# Side-chain substitutions in a minibinder for a putative cytochrome c protein

A loop phenylalanine, the first of an adjacent pair, marks the binding site on this putative cytochrome c protein from Alphaproteobacteria. Near it lie an aspartate, a short helical segment and a largely hydrophobic β-strand. Variants of a 65-residue minibinder were ranked against this site. All structures and binding effects described here were predicted by computation, and none was measured experimentally.

Target sequence: MNRTMKVAVAAALLLGLTAGAEAQSTKPKDARVKRGEYLATIMDCGGCHTPGVFFGKPDASRPFAGSEVGFQIPGLGVFFPPNLTPDKATGLGSWSEKEIIAAIRTGTRPDGRVLAPVMPYKHYGALTDADASALAAYLKSLPPVSNQVPAMTGPSEKPSGPYLTVAMP

Starting binder sequence: MKVKFHNPDVKDLEAIVVKVADMFGLQLGETLFITAHFDDGKVYEITVTHKLEDGEEVYDIWVKN

The predicted pose of the binder on its target:
Amino acid sequence: MNRTMKVAVAAALLLGLTAGAEAQSTKPKDARVKRGEYLATIMDCGGCHTPGVFFGKPDASRPFAGSEVGFQIPGLGVFFPPNLTPDKATGLGSWSEKEIIAAIRTGTRPDGRVLAPVMPYKHYGALTDADASALAAYLKSLPPVSNQVPAMTGPSEKPSGPYLTVAMP
Amino acid sequence: MKVKFHNPDVKDLEAIVVKVADMFGLQLGETLFITAHFDDGKVYEITVTHKLEDGEEVYDIWVKN
Repeated sequence: MNRTMKVAVAAALLLGLTAGAEAQSTKPKDARVKRGEYLATIMDCGGCHTPGVFFGKPDASRPFAGSEVGFQIPGLGVFFPPNLTPDKATGLGSWSEKEIIAAIRTGTRPDGRVLAPVMPYKHYGALTDADASALAAYLKSLPPVSNQVPAMTGPSEKPSGPYLTVAMP
Repeated sequence: MKVKFHNPDVKDLEAIVVKVADMFGLQLGETLFITAHFDDGKVYEITVTHKLEDGEEVYDIWVKN
């Protein structure tokens, strides 16, 4: 009495199960990178680290490649937003994921120098381990772009690019 | 955010000023002083005040010549 129903249900379940199982299989790296892209967007990493953003003309051909406008911190010097792409010579290409995470969450670079507070590492310190890992994976997945931002200067050095001093009275 | 930019001769500075005010989280009643140094030796002294005008939040931007 139940043969026709069981055969029809079994055939539908087999087709649905095989399609559903394959559609659910996502590589962990791809999911991590997609999460990292979202985080970089809402944290606005490209909004400071892209050529032309401070002039209202972001260079869409070089997202994340650093910025040519520096920030003067009185007593410390002038700091330029670095190239975040994995270019080895001009970006983060020689940094491990752990080194990228440390810079974002604590402001500590691989060479031990602490980032200028205009990079808001104190707020980004609230990132979870999973989200920090996702963000670093995304940055390492970017196309490398060769773009050398001006070097950080000391407090008495003349910067090699335009810069801003920001103060509150 | 409404923007009032009081120096039309240098209106192209508006974008950098608004971006900096947003980056520093300029709160209602606060003022930023921005000094912009350009490669050609030009220096602009800029004041941005976040205020209310007629119930509307405004960045009020002045550039000193």

In the starting model, binder helix 1 lay against target Phe54 and its surroundings, while binder strand 2 ran antiparallel to the target strand from Tyr163 to Ala167. Each candidate carried one substitution and was compared with the parent sequence, meaning the best design up to that point.

## 1. H37M

Taken on its own, H37M was predicted to disfavor binding strongly, and it was not retained. Binder His37, in strand 2, had formed a backbone hydrogen bond with target Tyr163 and also rested against that residue. With methionine, the binder could not be placed reliably. Since methionine offers the same backbone groups, the flat imidazole ring may have supported the pairing in a way that a flexible chain could not.

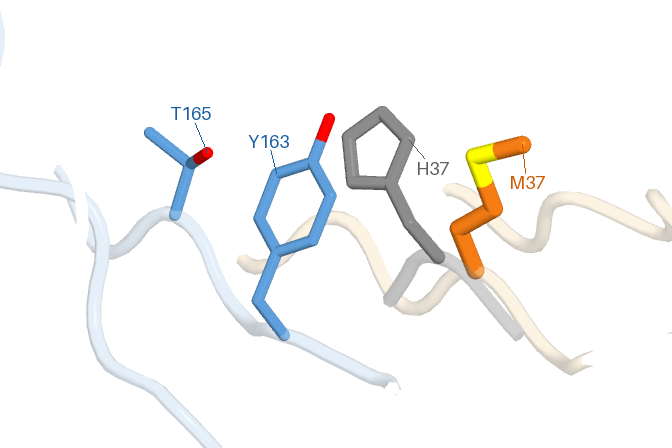
H37M overlaid on the parent's pose, with the old side chain in gray, the new one in orange and target Tyr163 and Thr165 in blue. Here and below, any dashes link polar atoms that lie close in one sampled model; the text counts only contacts that most of the models share.

## 2. K19I

Relative to the parent sequence, K19I weakened the predicted association and was set aside. Lys19, in binder helix 1, had made a salt bridge with target Asp44 and a hydrogen bond to the backbone of Gly47, while lying against Gly47 and Phe54. Isoleucine kept only the Phe54 contact. This polar part of the site probably rewarded both the reach of lysine and its charged tip.

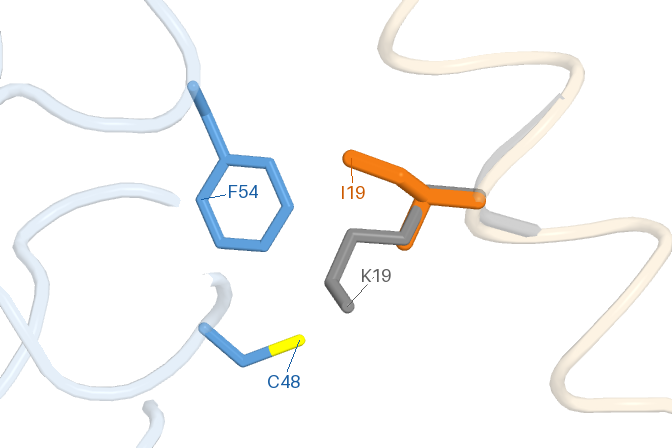
K19I, with the parent binder overlaid on the new pose, beside target Cys48 and Phe54.

## 3. F24V

F24V likely disfavored complex formation, by a large predicted margin, and the parent was kept. Phe24, in binder helix 1, had contacted target Val166, but the valine candidate had no dependable bound arrangement. Valine is hydrophobic, yet it is much shorter and less suited to a helix, so it may have failed to fill the space between the binder helix and the target strand.

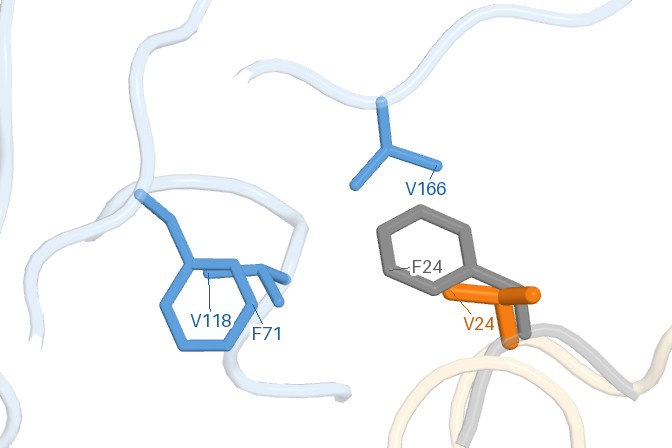
F24V overlaid on the parent's pose, with target Phe71, Val118 and Val166.

## 4. V20E

With V20E, predicted binding went down sharply, and the candidate was dropped. Val20, in binder helix 1, had sat against target Val166. No trustworthy pose emerged with glutamate. A plausible cause was the cost of stripping water from a carboxylate and placing it against a nonpolar surface.

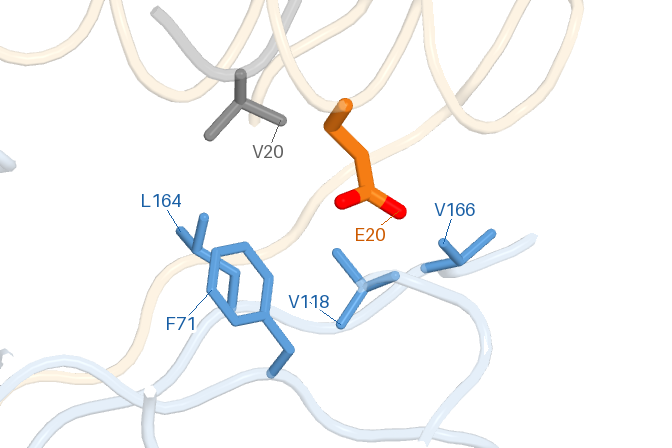
V20E with target Phe71, Val118, Leu164 and Val166.

## 5. F33I

Relative to the parent sequence, F33I made the design a better predicted binder, and it was carried forward. Phe33, in binder strand 2, had shared a backbone hydrogen bond with target Ala167 and touched both Ala167 and Pro169. Isoleucine preserved the hydrogen bond and the Pro169 contact but no longer packed against Ala167. The contacts alone did not explain the gain, although a smaller aliphatic group may have fitted this end of the strand more easily than a ring.

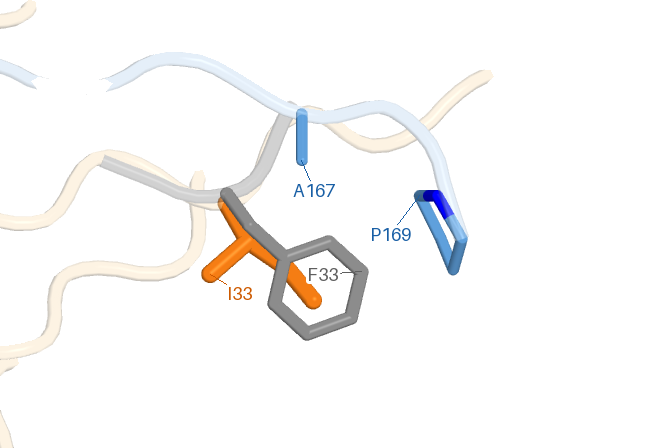
F33I with target Ala167 and Pro169.

## 6. I34Y

With I34Y in place, the binder was predicted to fall far short of the parent sequence, which was retained. Ile34, in binder strand 2, had lain against target Leu164 and Val166. The tyrosine candidate could not be positioned with confidence. Paired strands leave limited room for side chains, and a long ring ending in a hydroxyl was probably too bulky or too polar for this patch.

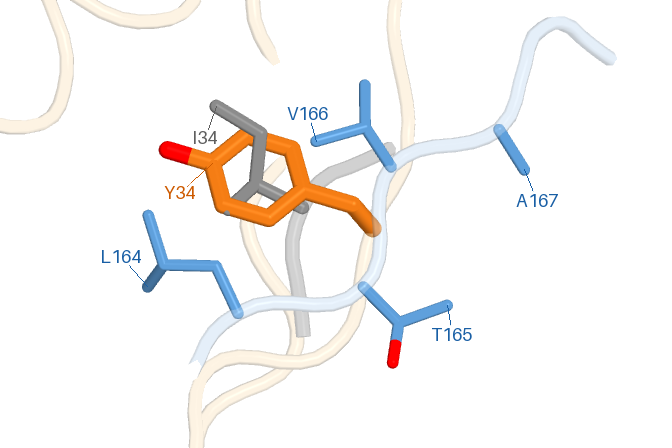
I34Y overlaid on the parent's pose, with target Leu164, Thr165, Val166 and Ala167.

## 7. F38I

Taken alone, F38I appeared to disfavor binding in the model and was not kept. Phe38, at the end of binder strand 2, had contacted target Phe55 and Pro162. Isoleucine lost Phe55 and only grazed Pro162, and neighboring binder Asp39 lost its contact with target Gly161. Aromatic rings pack well against both proline and other rings, so phenylalanine seemed better able to bridge these two target loops.

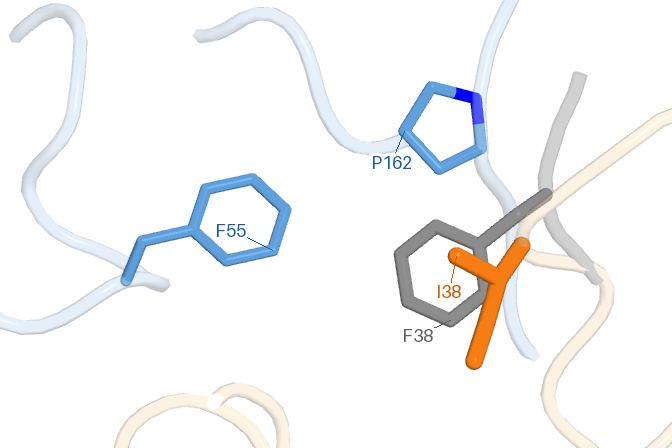
F38I with target Phe55 and Pro162.

## 8. L32V

Compared with the parent sequence, L32V weakened the modelled association and was discarded. Leu32, in binder strand 2, had reached target Val166 and Met168, whereas valine reached only Met168. Binder Ile34 also lost contact with target Val166. Although valine generally suits β-strands, the extra length of leucine apparently mattered more here.

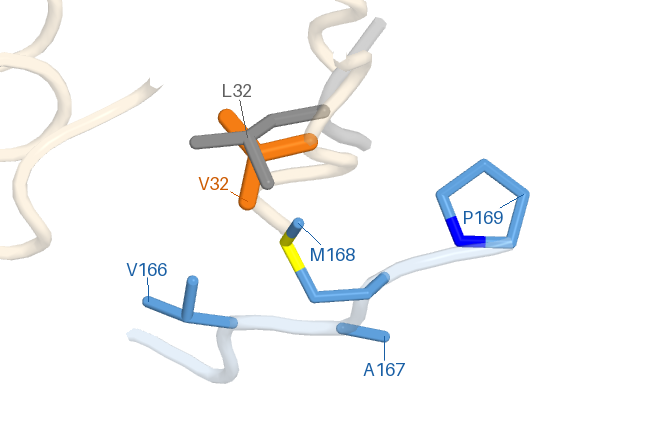
L32V with target Val166, Ala167, Met168 and Pro169.

## 9. I16R

I16R was expected to disfavor complex formation severely, and the parent stood. Ile16, in binder helix 1, had formed a backbone hydrogen bond with target Phe54 and nestled among Phe54, Val69 and Leu164. Arginine yielded no reliable model of the complex. Its length and charge were both likely to conflict with this hydrophobic pocket.

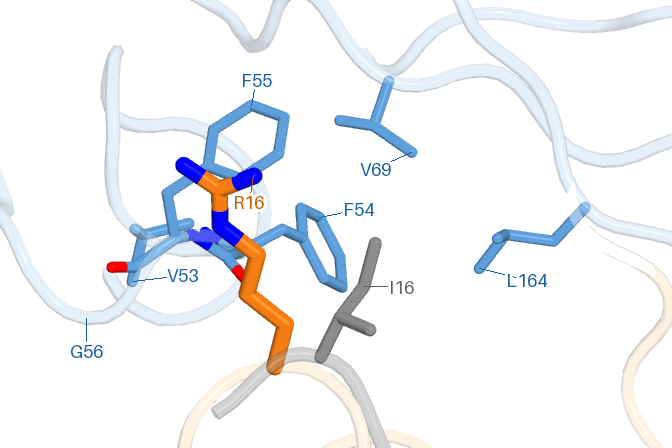
I16R overlaid on the parent's pose, with target residues including Phe54, Phe55, Val69 and Leu164.

## 10. A15L

Computed binding went down with A15L, so the substitution was not adopted. Ala15, in binder helix 1, had touched target Phe55. Leucine met target Gly56 instead, and the backbone hydrogen bond between binder Ile16 and target Phe54 disappeared. The larger side chain may have prevented the close approach of helix and loop that this bond required.

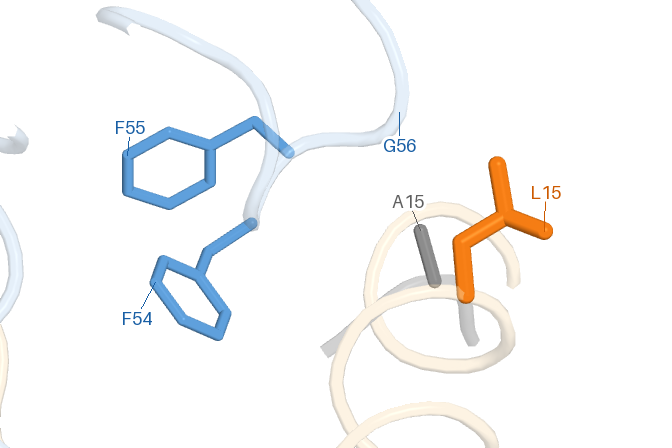
A15L with target Phe54, Phe55 and Gly56.

## 11. D39P

D39P made the design a better predicted binder than its parent, and this candidate, also carrying F33I, became the parent sequence. Asp39, in the binder loop after strand 2, had contacted target Gly161. Proline kept that contact and added target Pro162, although binder Ile34 lost touch with target Leu164. The nonpolar ring may have complemented the target's glycine and proline while also stiffening the binder loop.

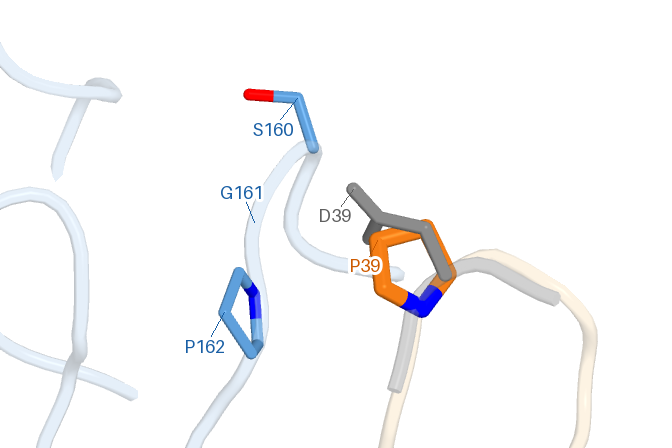
D39P with target Ser160, Gly161 and Pro162.

## 12. F24S

With F24S in place, the binder was predicted to underperform the parent sequence by a wide margin, and the change was rejected. Serine made only glancing contact with target Val166, against which binder Phe24 had packed. Other helix 1 interactions also disappeared: binder Ala15 with target Phe55, binder Met23 with target Phe54, and the hydrogen bond from binder Lys19 to target Gly47. Binder Ile34 regained target Leu164, evidently without compensating. Together with F24V, this suggested that a large side chain at position 24 helped seat the whole helix.

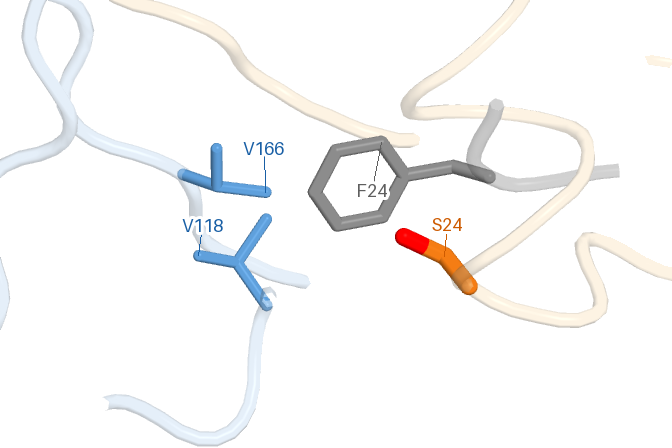
F24S with target Val118 and Val166.

## 13. I33L

On its own, I33L appeared roughly neutral for predicted binding, and isoleucine was kept. In binder strand 2, leucine maintained the backbone hydrogen bond with target Ala167 and the contact with Pro169. It also packed against Ala167, as phenylalanine had, so that contact did not track the ranking. The position seemed to prefer a medium aliphatic side chain, wherever it branched.

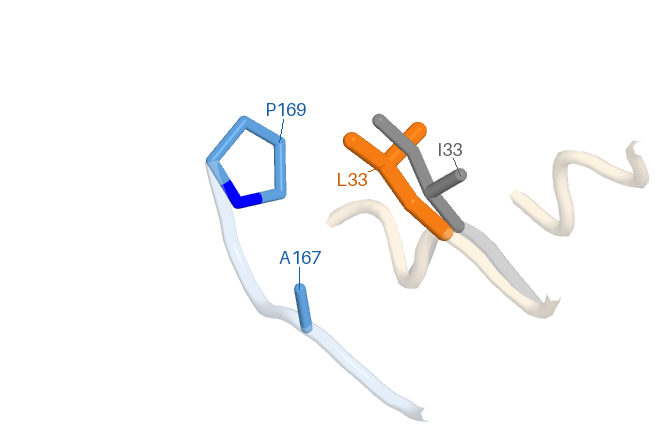
I33L with target Ala167 and Pro169.

## 14. I16W

Relative to the parent sequence, I16W greatly weakened the computed association and was not carried forward. Like binder Ile16, tryptophan made the backbone hydrogen bond with target Phe54 and contacted Phe54, Val69 and Leu164. The losses lay nearby, where binder Ala15 parted from target Phe55 and binder Val20 from target Val166. The indole may have occupied the pocket at the cost of displacing the helix. Excess size could thus account for both this result and that of I16R.

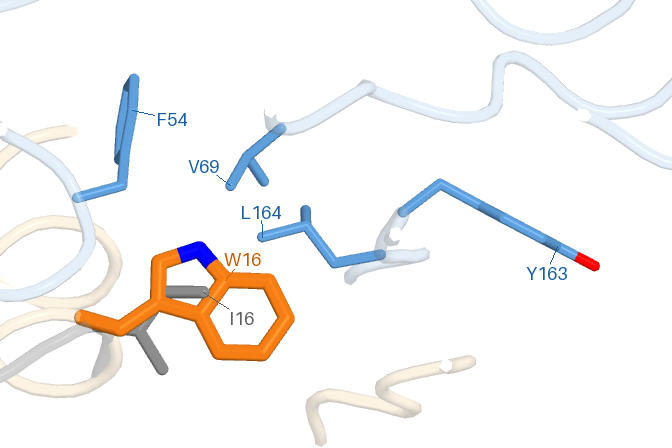
I16W with target Phe54, Val69, Tyr163 and Leu164.

## 15. V20T

In the prediction, V20T left complex formation essentially unaffected, and valine was retained. Binder Val20 had contacted target Val166, whereas threonine contacted target Leu164, as binder Ile34 now did again. Threonine is uncharged and close to valine in shape, which may explain why this helix position accepted it but not the longer, charged glutamate.

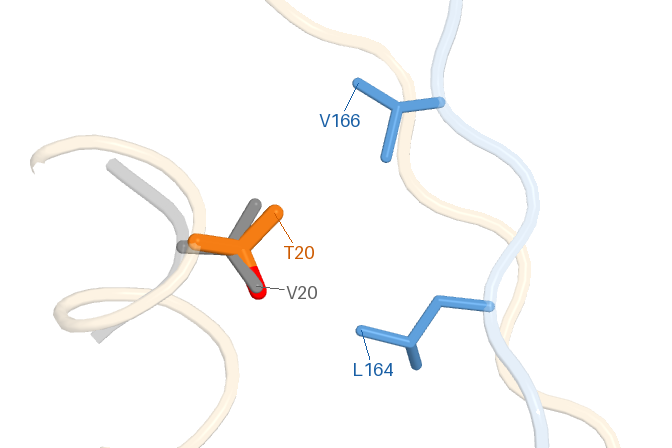
V20T with target Leu164 and Val166.

## 16. V17T

With V17T, predicted binding went up, and the substitution was kept. Neither valine nor threonine at this position in binder helix 1 made persistent contact with the target. Binder Ile34 regained target Leu164, but that had also occurred with F24S and V20T without a net benefit. The contacts therefore left the improvement unexplained, and an indirect effect within the binder remained possible.

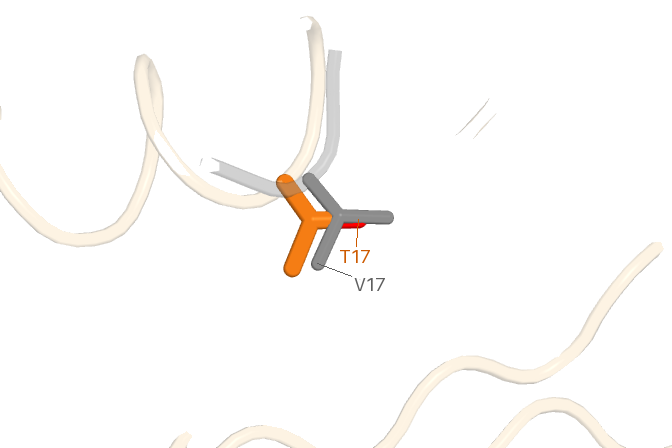
V17T, with no target residue near enough to be drawn.

## The highest-ranked design

The best design overall carried V17T+F33I+D39P. It ranked far above the starting sequence in predicted binding, and its interface was modelled with confidence.

Final binder sequence: MKVKFHNPDVKDLEAITVKVADMFGLQLGETLIITAHFPDGKVYEITVTHKLEDGEEVYDIWVKN

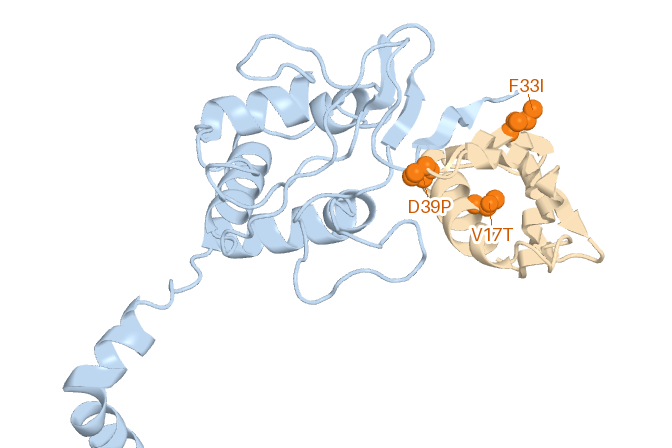
The final complex, with the target in pale blue, the binder in pale orange and the side chains of V17T+F33I+D39P as orange spheres.

## What the predictions favored at this site

The predictions favored a binder strand paired through the backbones of positions 33, 35 and 37 with target Ala167, Thr165 and Tyr163. Along this binder strand, they preferred the reach of leucine at 32, isoleucine or leucine over phenylalanine at 33, and isoleucine over tyrosine at 34. Rings were favored at its far end: histidine at 37 against target Tyr163, phenylalanine at 38 between target Phe55 and Pro162, and proline at 39 against target Gly161 and Pro162.

In the binder helix, they favored a small residue at 15, a medium aliphatic one at 16, a compact uncharged one at 20 and a large hydrophobic ring at 24. Binder Lys19 supplied the charge complementary to target Asp44, and threonine was preferred at 17, outside the contact surface. Binder Met23 lay against target Cys48, Phe54 and Phe71 but was never varied.

The predictions argued against placing charge at binder positions 16 or 20, adding bulk at 15, 16 or 34, and shortening the side chains at 19, 24, 32 or 38. Although the site was largely hydrophobic, nonpolar side chains appeared to help only when their size and shape matched the space available.